# Mutating a minibinder against the thioesterase THEM4

The target is acyl-coenzyme A thioesterase THEM4 from the fish group Percomorphaceae, possibly a single domain of it. Its binding site is the exposed edge of a β-sheet and the face of an adjacent helix.

Target sequence: MSMGGAIATMIDTVTGTHATFLSGPVMTANLNINYRRPIPLGSTVLLESSLEKKEGRKTFITCRVTSTDGSKLHTETSALFLSITASHLLGG

Starting minibinder, 66 residues: DPPDFAVVVERADGGLRVRFLVHLPPGPPDEPPPPPEPPPPSPDLRRLLREMAEALREALREAAAA

Structure prediction before any mutation:
Amino acid sequence: MSMGGAIATMIDTVTGTHATFLSGPVMTANLNINYRRPIPLGSTVLLESSLEKKEGRKTFITCRVTSTDGSKLHTETSALFLSITASHLLGG
Amino acid sequence: DPPDFAVVVERADGGLRVRFLVHLPPGPPDEPPPPPEPPPPSPDLRRLLREMAEALREALREAAAA
Repeated sequence: MSMGGAIATMIDTVTGTHATFLSGPVMTANLNINYRRPIPLGSTVLLESSLEKKEGRKTFITCRVTSTDGSKLHTETSALFLSITASHLLGG
Repeated sequence: DPPDFAVVVERADGGLRVRFLVHLPPGPPDEPPPPPEPPPPSPDLRRLLREMAEALREALREAAAA
């Protein structure tokens, strides 16, 4: 398992769970990860996921992966999720 | 064994900020090139991701209820 593949999957999982909480059911529309520094496997990192904005059906999440004290930026991610309207999903 | 992660959810800027402190599992000695699509996760990574997602859902519910 590559470091880039593992961290990308982790970022998608965390930001997607965050977006689902904020906006209900969502689909990942875009996950743009900027790799700034290599991340050694077996190390400890701080992953921070924050709502950037919501625009209609769009939920924009930013996610940063840093060293534990925040001083080293490993990745910076912009994630876009598209909401599935609850009225269209609730048939009953 | 220490936990593989800790999660804190805080109210910030009118929303919720998610912080994970994550201990990454050791990788194999061979490092493949980054793919255009992510490979399937290992069993250890899959378990970690499942546990992180569950812990995050609980933390988000607690923060919203406060």

The binder's second strand pairs with the sheet edge, where its Val18, Phe20, Val22 and Leu24 form backbone hydrogen bonds with target Ser49, Leu47, Val45 and Ser43, respectively. The binder's helix lies along the target helix, from target Ala6 to Phe21.

All structures and outcomes here are predicted by a computational model, not measured in the laboratory. Each round mutates the best design so far and is compared with it.

## Round 1: Ser42→Asn

Binder Ser42 sits in a loop and only grazes target Met1. With asparagine there, the design scores about level with the start, which is kept.

Asn42 finds no lasting partner, although binder Leu24 gains packing against target Met3. Exchanging small polar residues at the rim probably matters little.

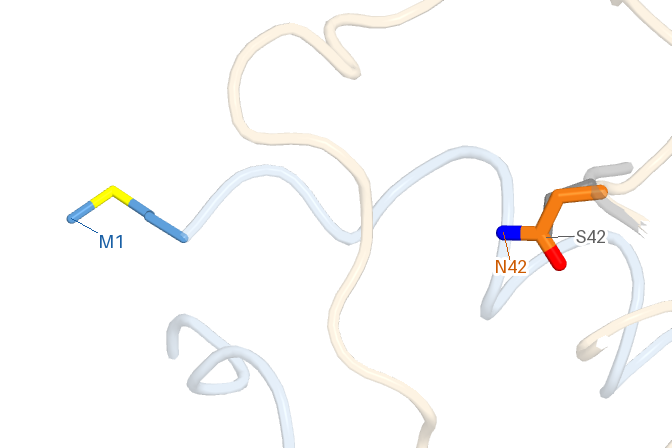
Ser42→Asn beside target Met1, with the old side chain in gray, the new one in orange and the target in blue. Each close-up shows one of several predicted models, with close polar atoms joined by dashes; the text follows the consensus of the predictions, so the two can differ.

## Round 2: Met52→Phe

Met52, in the binder's helix, rests against target Met10. The calculation strongly disfavors phenylalanine here.

The variant cannot be placed reliably on the target, so its contacts are unknown. Both side chains are hydrophobic, which suggests a problem of shape: flexible methionine may fit between the helices where a rigid ring cannot.

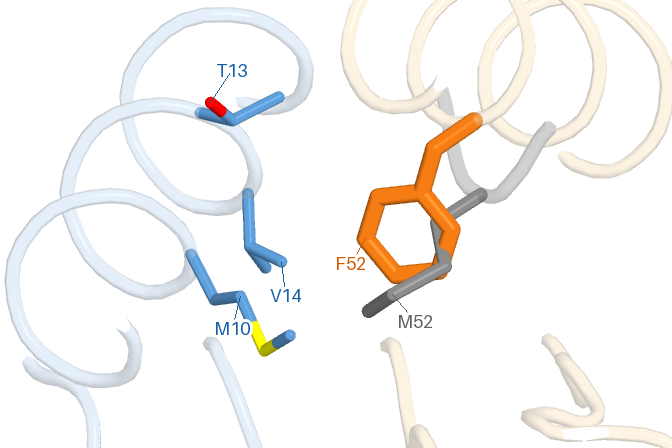
Met52→Phe near target Met10, Thr13 and Val14.

## Round 3: Leu16→Ser, Leu24→Lys, Gly27→Asn, Leu60→Ala

On the binder's strand, Leu16 touches target Phe21 and Leu24 meets target Met10 and Val45. Loop residue Gly27 brushes target Leu41, and helical Leu60 covers target His18 and Phe21. The set is predicted to destabilize the complex severely.

No trustworthy binding geometry emerges. Shortening two leucines and putting a charge in place of a third plausibly strips hydrophobic packing from both ends of the site.

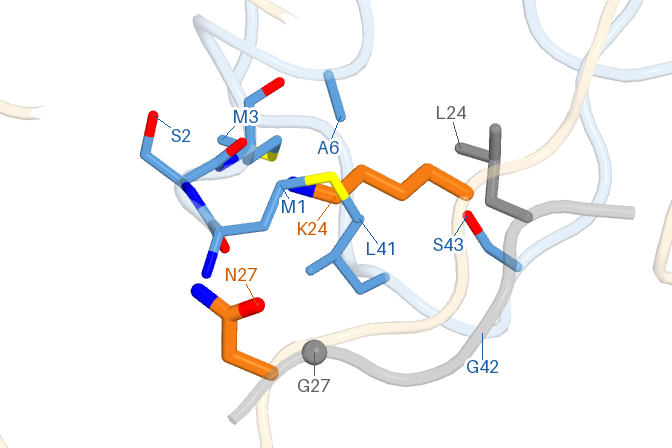
Leu24→Lys and Gly27→Asn, overlaid on the earlier pose near target Met3, Leu41, Gly42 and Ser43.

## Round 4: Arg17→Glu, Val18→Leu, Arg19→Tyr, Met52→Ser

Along the binder's strand, Arg17 skims target Ser49 and Ser50, Val18 contacts target His18 and Ser49, and Arg19 lies over target Leu46 while forming a salt bridge with Glu48. Binder Met52 meets target Met10. This variant scores far below the start.

Its placement is uncertain. Losing the salt bridge while adding a negative charge near target Glu48 could be costly, as could shrinking Met52.

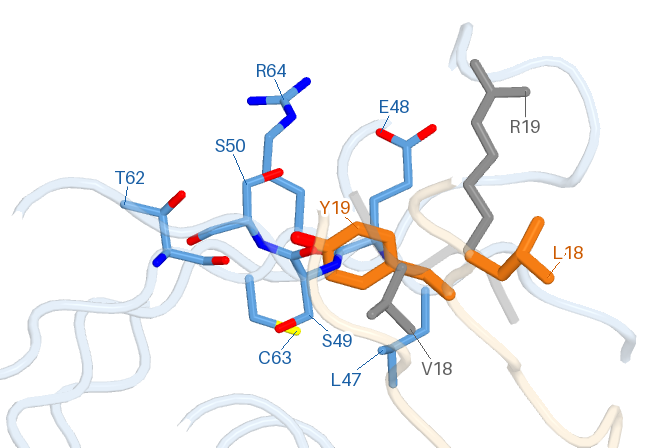
Val18→Leu and Arg19→Tyr, superimposed on the earlier pose beside target Leu47, Glu48, Ser49 and Ser50.

## Round 5: Val18→Asn, Pro38→Met, Pro39→Tyr, Arg61→Ser

Binder Val18 sits against target His18 and Ser49, the two loop prolines make no stable contact, and helical Arg61 just reaches target Phe21. The combination is computed to be roughly neutral and is not carried forward.

Asn18 keeps the strand pairing and hydrogen-bonds to target His18 and Ser49, while Tyr39 settles against target Ala6 and Leu41. Some packing with target Met1, Met10 and Leu46 disappears elsewhere, so gains and losses may cancel.

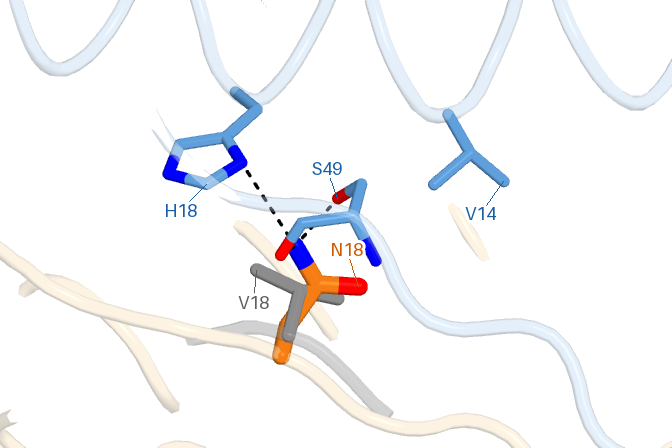
Val18→Asn with target Val14, His18 and Ser49.

## Round 6: Val18→His, Gly27→Met, Pro28→Gln, Arg57→Gln

Binder Val18, next to target His18 and Ser49, changes along with three peripheral residues: Gly27 and Pro28 in the loop and Arg57 in the helix, which lightly touch target Leu41, Met1 and Thr17, respectively. The result is computed to be highly unfavorable.

The model finds no dependable arrangement. A histidine ring may crowd the space that valine or asparagine fits, though the other mutations could contribute.

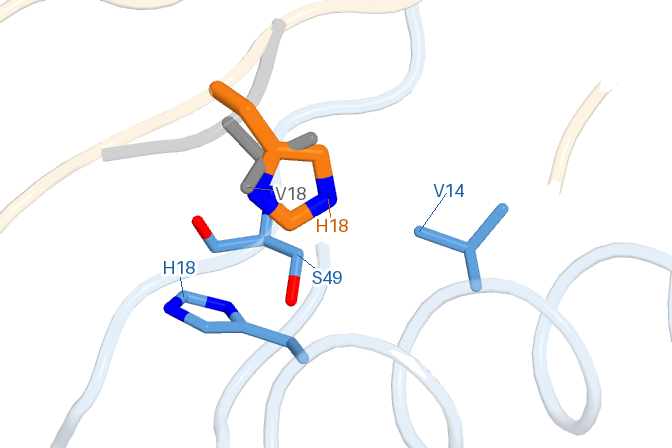
Val18→His among target Val14, His18 and Ser49.

## Round 7: Ala12→Val

Ala12 lies in a binder loop ahead of the pairing strand and has no persistent contact with the target. Valine scores above the start, so this variant becomes the best design so far and Val12 is carried forward.

Val12 also stays clear of the target, and binder Leu21 loses its packing with target Leu46. The contacts do not explain the gain.

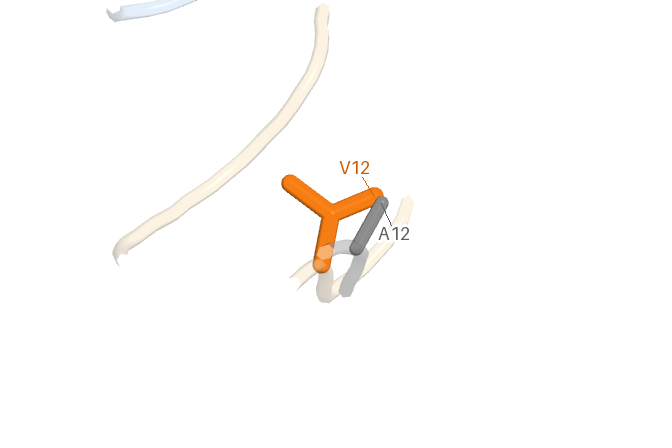
Ala12→Val, with no target residue near enough to be drawn.

## Round 8: Gly14→Tyr, His23→Thr, Leu49→His, Ala64→Asn

Binder loop residue Gly14 grazes target Leu51, and strand residue His23 hydrogen-bonds to target Thr44. In the helix, Leu49 nestles among target Thr9, Met10 and Thr13, and Ala64 meets target Phe21. These mutations are heavily disfavored by the calculation relative to the Val12 design.

The complex is too uncertain to inspect. One likely cost is placing polar side chains at two nonpolar contact points of the helix.

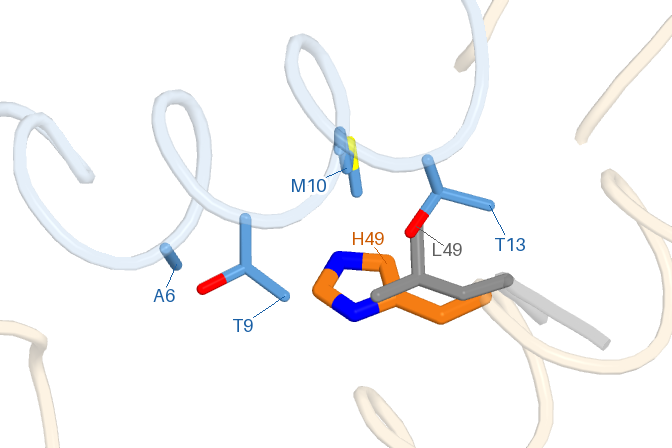
Leu49→His facing target Ala6, Thr9, Met10 and Thr13.

## Round 9: Leu16→Ser, Arg17→Leu, Val18→Asp, Pro26→Ser

In the best design so far, Leu16 touches target Phe21, Arg17 forms a salt bridge with target Glu48, and Val18 contacts target His18 and Ser49. Loop residue Pro26 skims target Leu41 and Gly42. A large destabilization of the complex is predicted.

No clear binding mode remains. The strand gives up hydrophobic surface and a positive charge, and partly burying an aspartate may add a penalty.

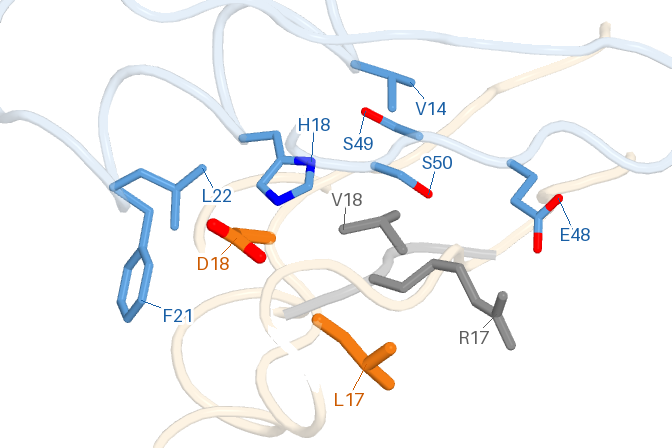
Val18→Asp and Arg17→Leu, laid over the earlier pose near target Val14, His18, Glu48 and Ser49.

## Round 10: Pro41→Leu

Pro41, in the binder's long loop, has no regular partner on the target. The calculation neither favors nor disfavors leucine, so proline stays.

Binder Leu41 does pack against target Thr9. A contact made from a presumably mobile loop may be worth too little to register.

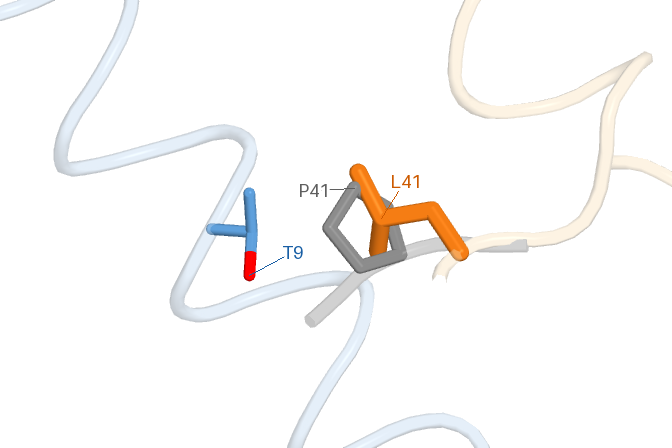
Pro41→Leu next to target Thr9.

## Round 11: Leu16→Val, Pro25→Asn, Pro39→Ile, Leu60→Lys

Binder Leu16 and Leu60 both lean on target Phe21, and Leu60 also on target His18. In the loop, Pro25 brushes target Met3 and Gly42, while Pro39 has no stable contact. The variant scores far below the best design so far.

Its position on the target is unresolved. A shorter valine and a charged lysine probably cover target Phe21 less well than the leucines do.

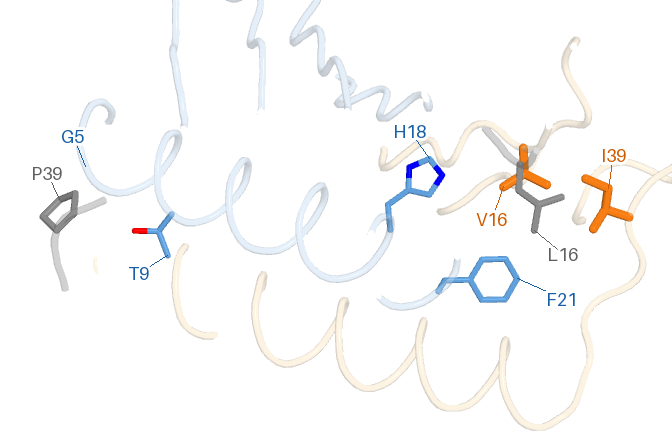
Leu16→Val and Pro39→Ile with target Gly5, Thr9, His18 and Phe21.

## Round 12: Val18→Ile, Pro29→Lys, Pro41→Gln, Leu60→His

Binder Val18 and Leu60 both press against target His18, with Leu60 also reaching target Phe21. Neither loop proline holds a steady contact. Together the mutations are computed to be very unfavorable.

The model cannot settle on a complex. Even conservative isoleucine adds bulk, which might disturb this corner when combined with a polar ring at position 60, but the effects cannot be separated.

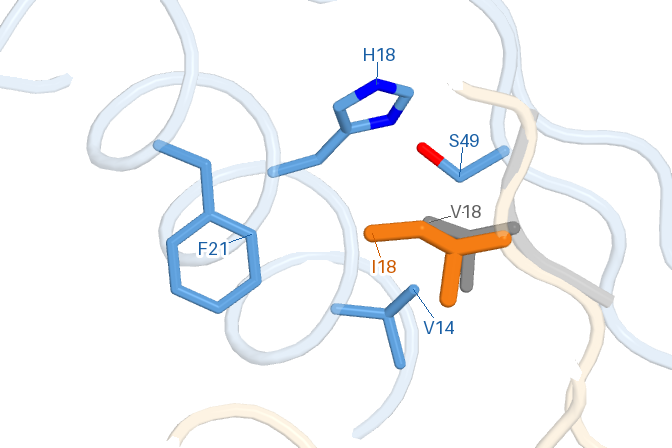
Val18→Ile near target Val14, His18, Phe21 and Ser49.

## Round 13: Leu16→Gln, Leu45→Asp, Arg57→Lys, Arg61→Phe

Binder Leu16 contacts target Phe21 and hydrogen-bonds through its backbone to target His18. In the helix, Leu45 covers target Ala6, while Arg57 and Arg61 graze target Thr17 and Phe21, respectively. The calculation disfavors this set by a wide margin.

Gln16 still lies against target Phe21 but loses the hydrogen bond. Asp45 hardly reaches target Ala6, and binder Leu24 leaves target Met10. These losses apparently outweigh the closer contact of Lys57 with target Thr17, and Phe61 remains marginal.

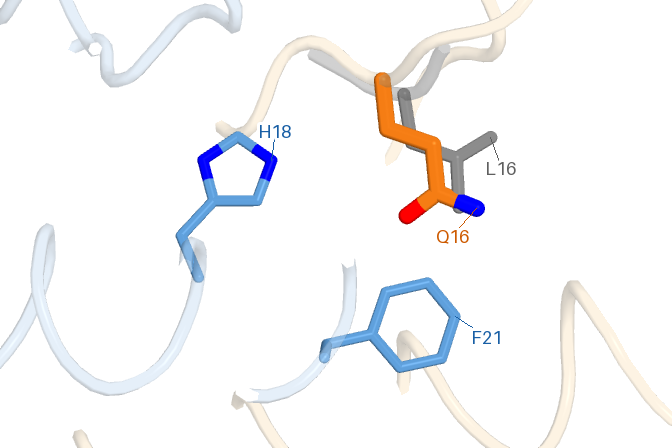
Leu16→Gln beside target His18 and Phe21.

## Round 14: Pro32→Ala

Binder Pro32 belongs to the proline-rich loop and does not engage the target. Alanine scores about the same and is not kept.

Ala32 makes no lasting contact either, suggesting that the interface does not depend on this proline's rigidity.

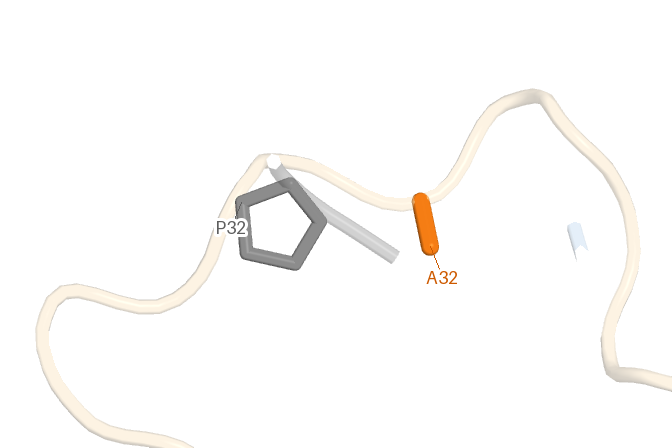
Pro32→Ala, with the old binder overlaid on the new pose and no target residue close enough to draw.

## Round 15: Leu21→Phe, Val22→Ile, His23→Phe, Leu56→Gln

On the binder's strand, Leu21 touches target Thr44 and Thr68, Val22 meets target Met10, and His23 hydrogen-bonds to target Thr44. Helical Leu56 lies on target Val14 and Thr17. The set is predicted to stabilize the complex, and all four mutations join Val12 in the best design so far.

Phe21 of the binder covers target Leu46 and Thr68. Ile22 keeps its backbone pairing and reaches target Leu47 as well as Met10, while Phe23 trades the hydrogen bond for packing against target Gly42 and Ser43. Gln56 preserves leucine's contacts and adds a hydrogen bond to the backbone of target Val14. Elsewhere, binder Arg19 gains packing with target Leu46, and Val18 loses it with target Ser49.

Fuller coverage of the sheet and the new polar contact may both help, but no single mutation can be credited.

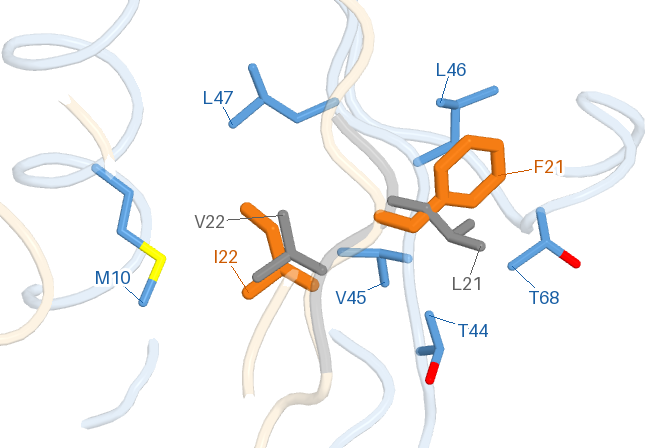
Val22→Ile and Leu21→Phe with target Met10, Val45, Leu46, Leu47 and Thr68.

## Round 16: Pro41→Leu

In the updated binder, loop residue Pro41 lightly touches target Thr9. Leucine is predicted to leave the complex about as stable as before, and proline is retained.

Binder Leu41 also only skims target Thr9. As in round 10, this position seems to contribute little.

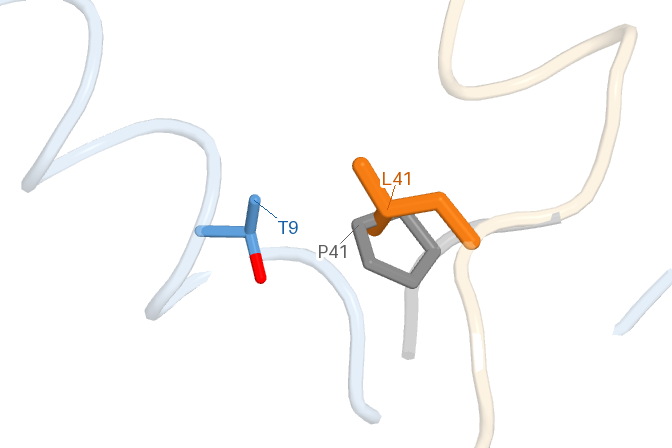
Pro41→Leu alongside target Thr9.

## The final design and what this target wants

The best design overall comes from round 15 and carries Ala12→Val, Leu21→Phe, Val22→Ile, His23→Phe and Leu56→Gln. It scores far above the start, and its interface is predicted with confidence.

Final sequence: DPPDFAVVVERVDGGLRVRFFIFLPPGPPDEPPPPPEPPPPSPDLRRLLREMAEAQREALREAAAA

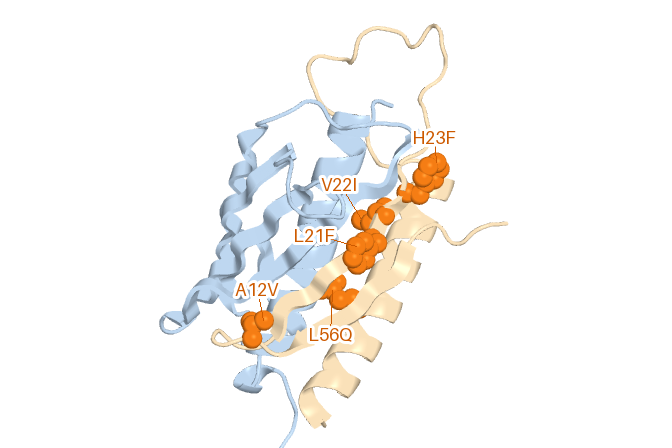
The final complex, with the target in pale blue, the binder in pale orange and side chains that differ from the start as orange spheres.

The predictions favor a binder strand that pairs with the target's sheet edge through positions 18, 20, 22 and 24. Hydrophobic Phe20, Ile22 and Leu24 cover the area around target Val14 and Met10, while Arg17 and Arg19 complement target Glu48. Aromatic rings at binder positions 21 and 23 are favored as part of a set with Ile22 and Gln56. Position 18 appears to suit a compact, neutral side chain: asparagine is tolerated in one combination, whereas leucine, isoleucine, histidine and aspartate occur only in strongly disfavored sets.

Against the target helix, the predictions favor keeping binder Leu45, Leu49 and Met52, with Leu16, Leu60 and Ala64 around target His18 and Phe21. Position 56 accepts a polar side chain that can both pack and hydrogen-bond.

The clearest thing to avoid is phenylalanine at binder position 52, which is strongly disfavored on its own. Replacing leucines 16, 24, 45, 49 and 60 with shorter, polar or charged residues also looks costly, although that evidence comes from combined mutations. Single mutations at loop positions 32, 41 and 42 make little computed difference, while valine at position 12 is favored without any steady contact with the target.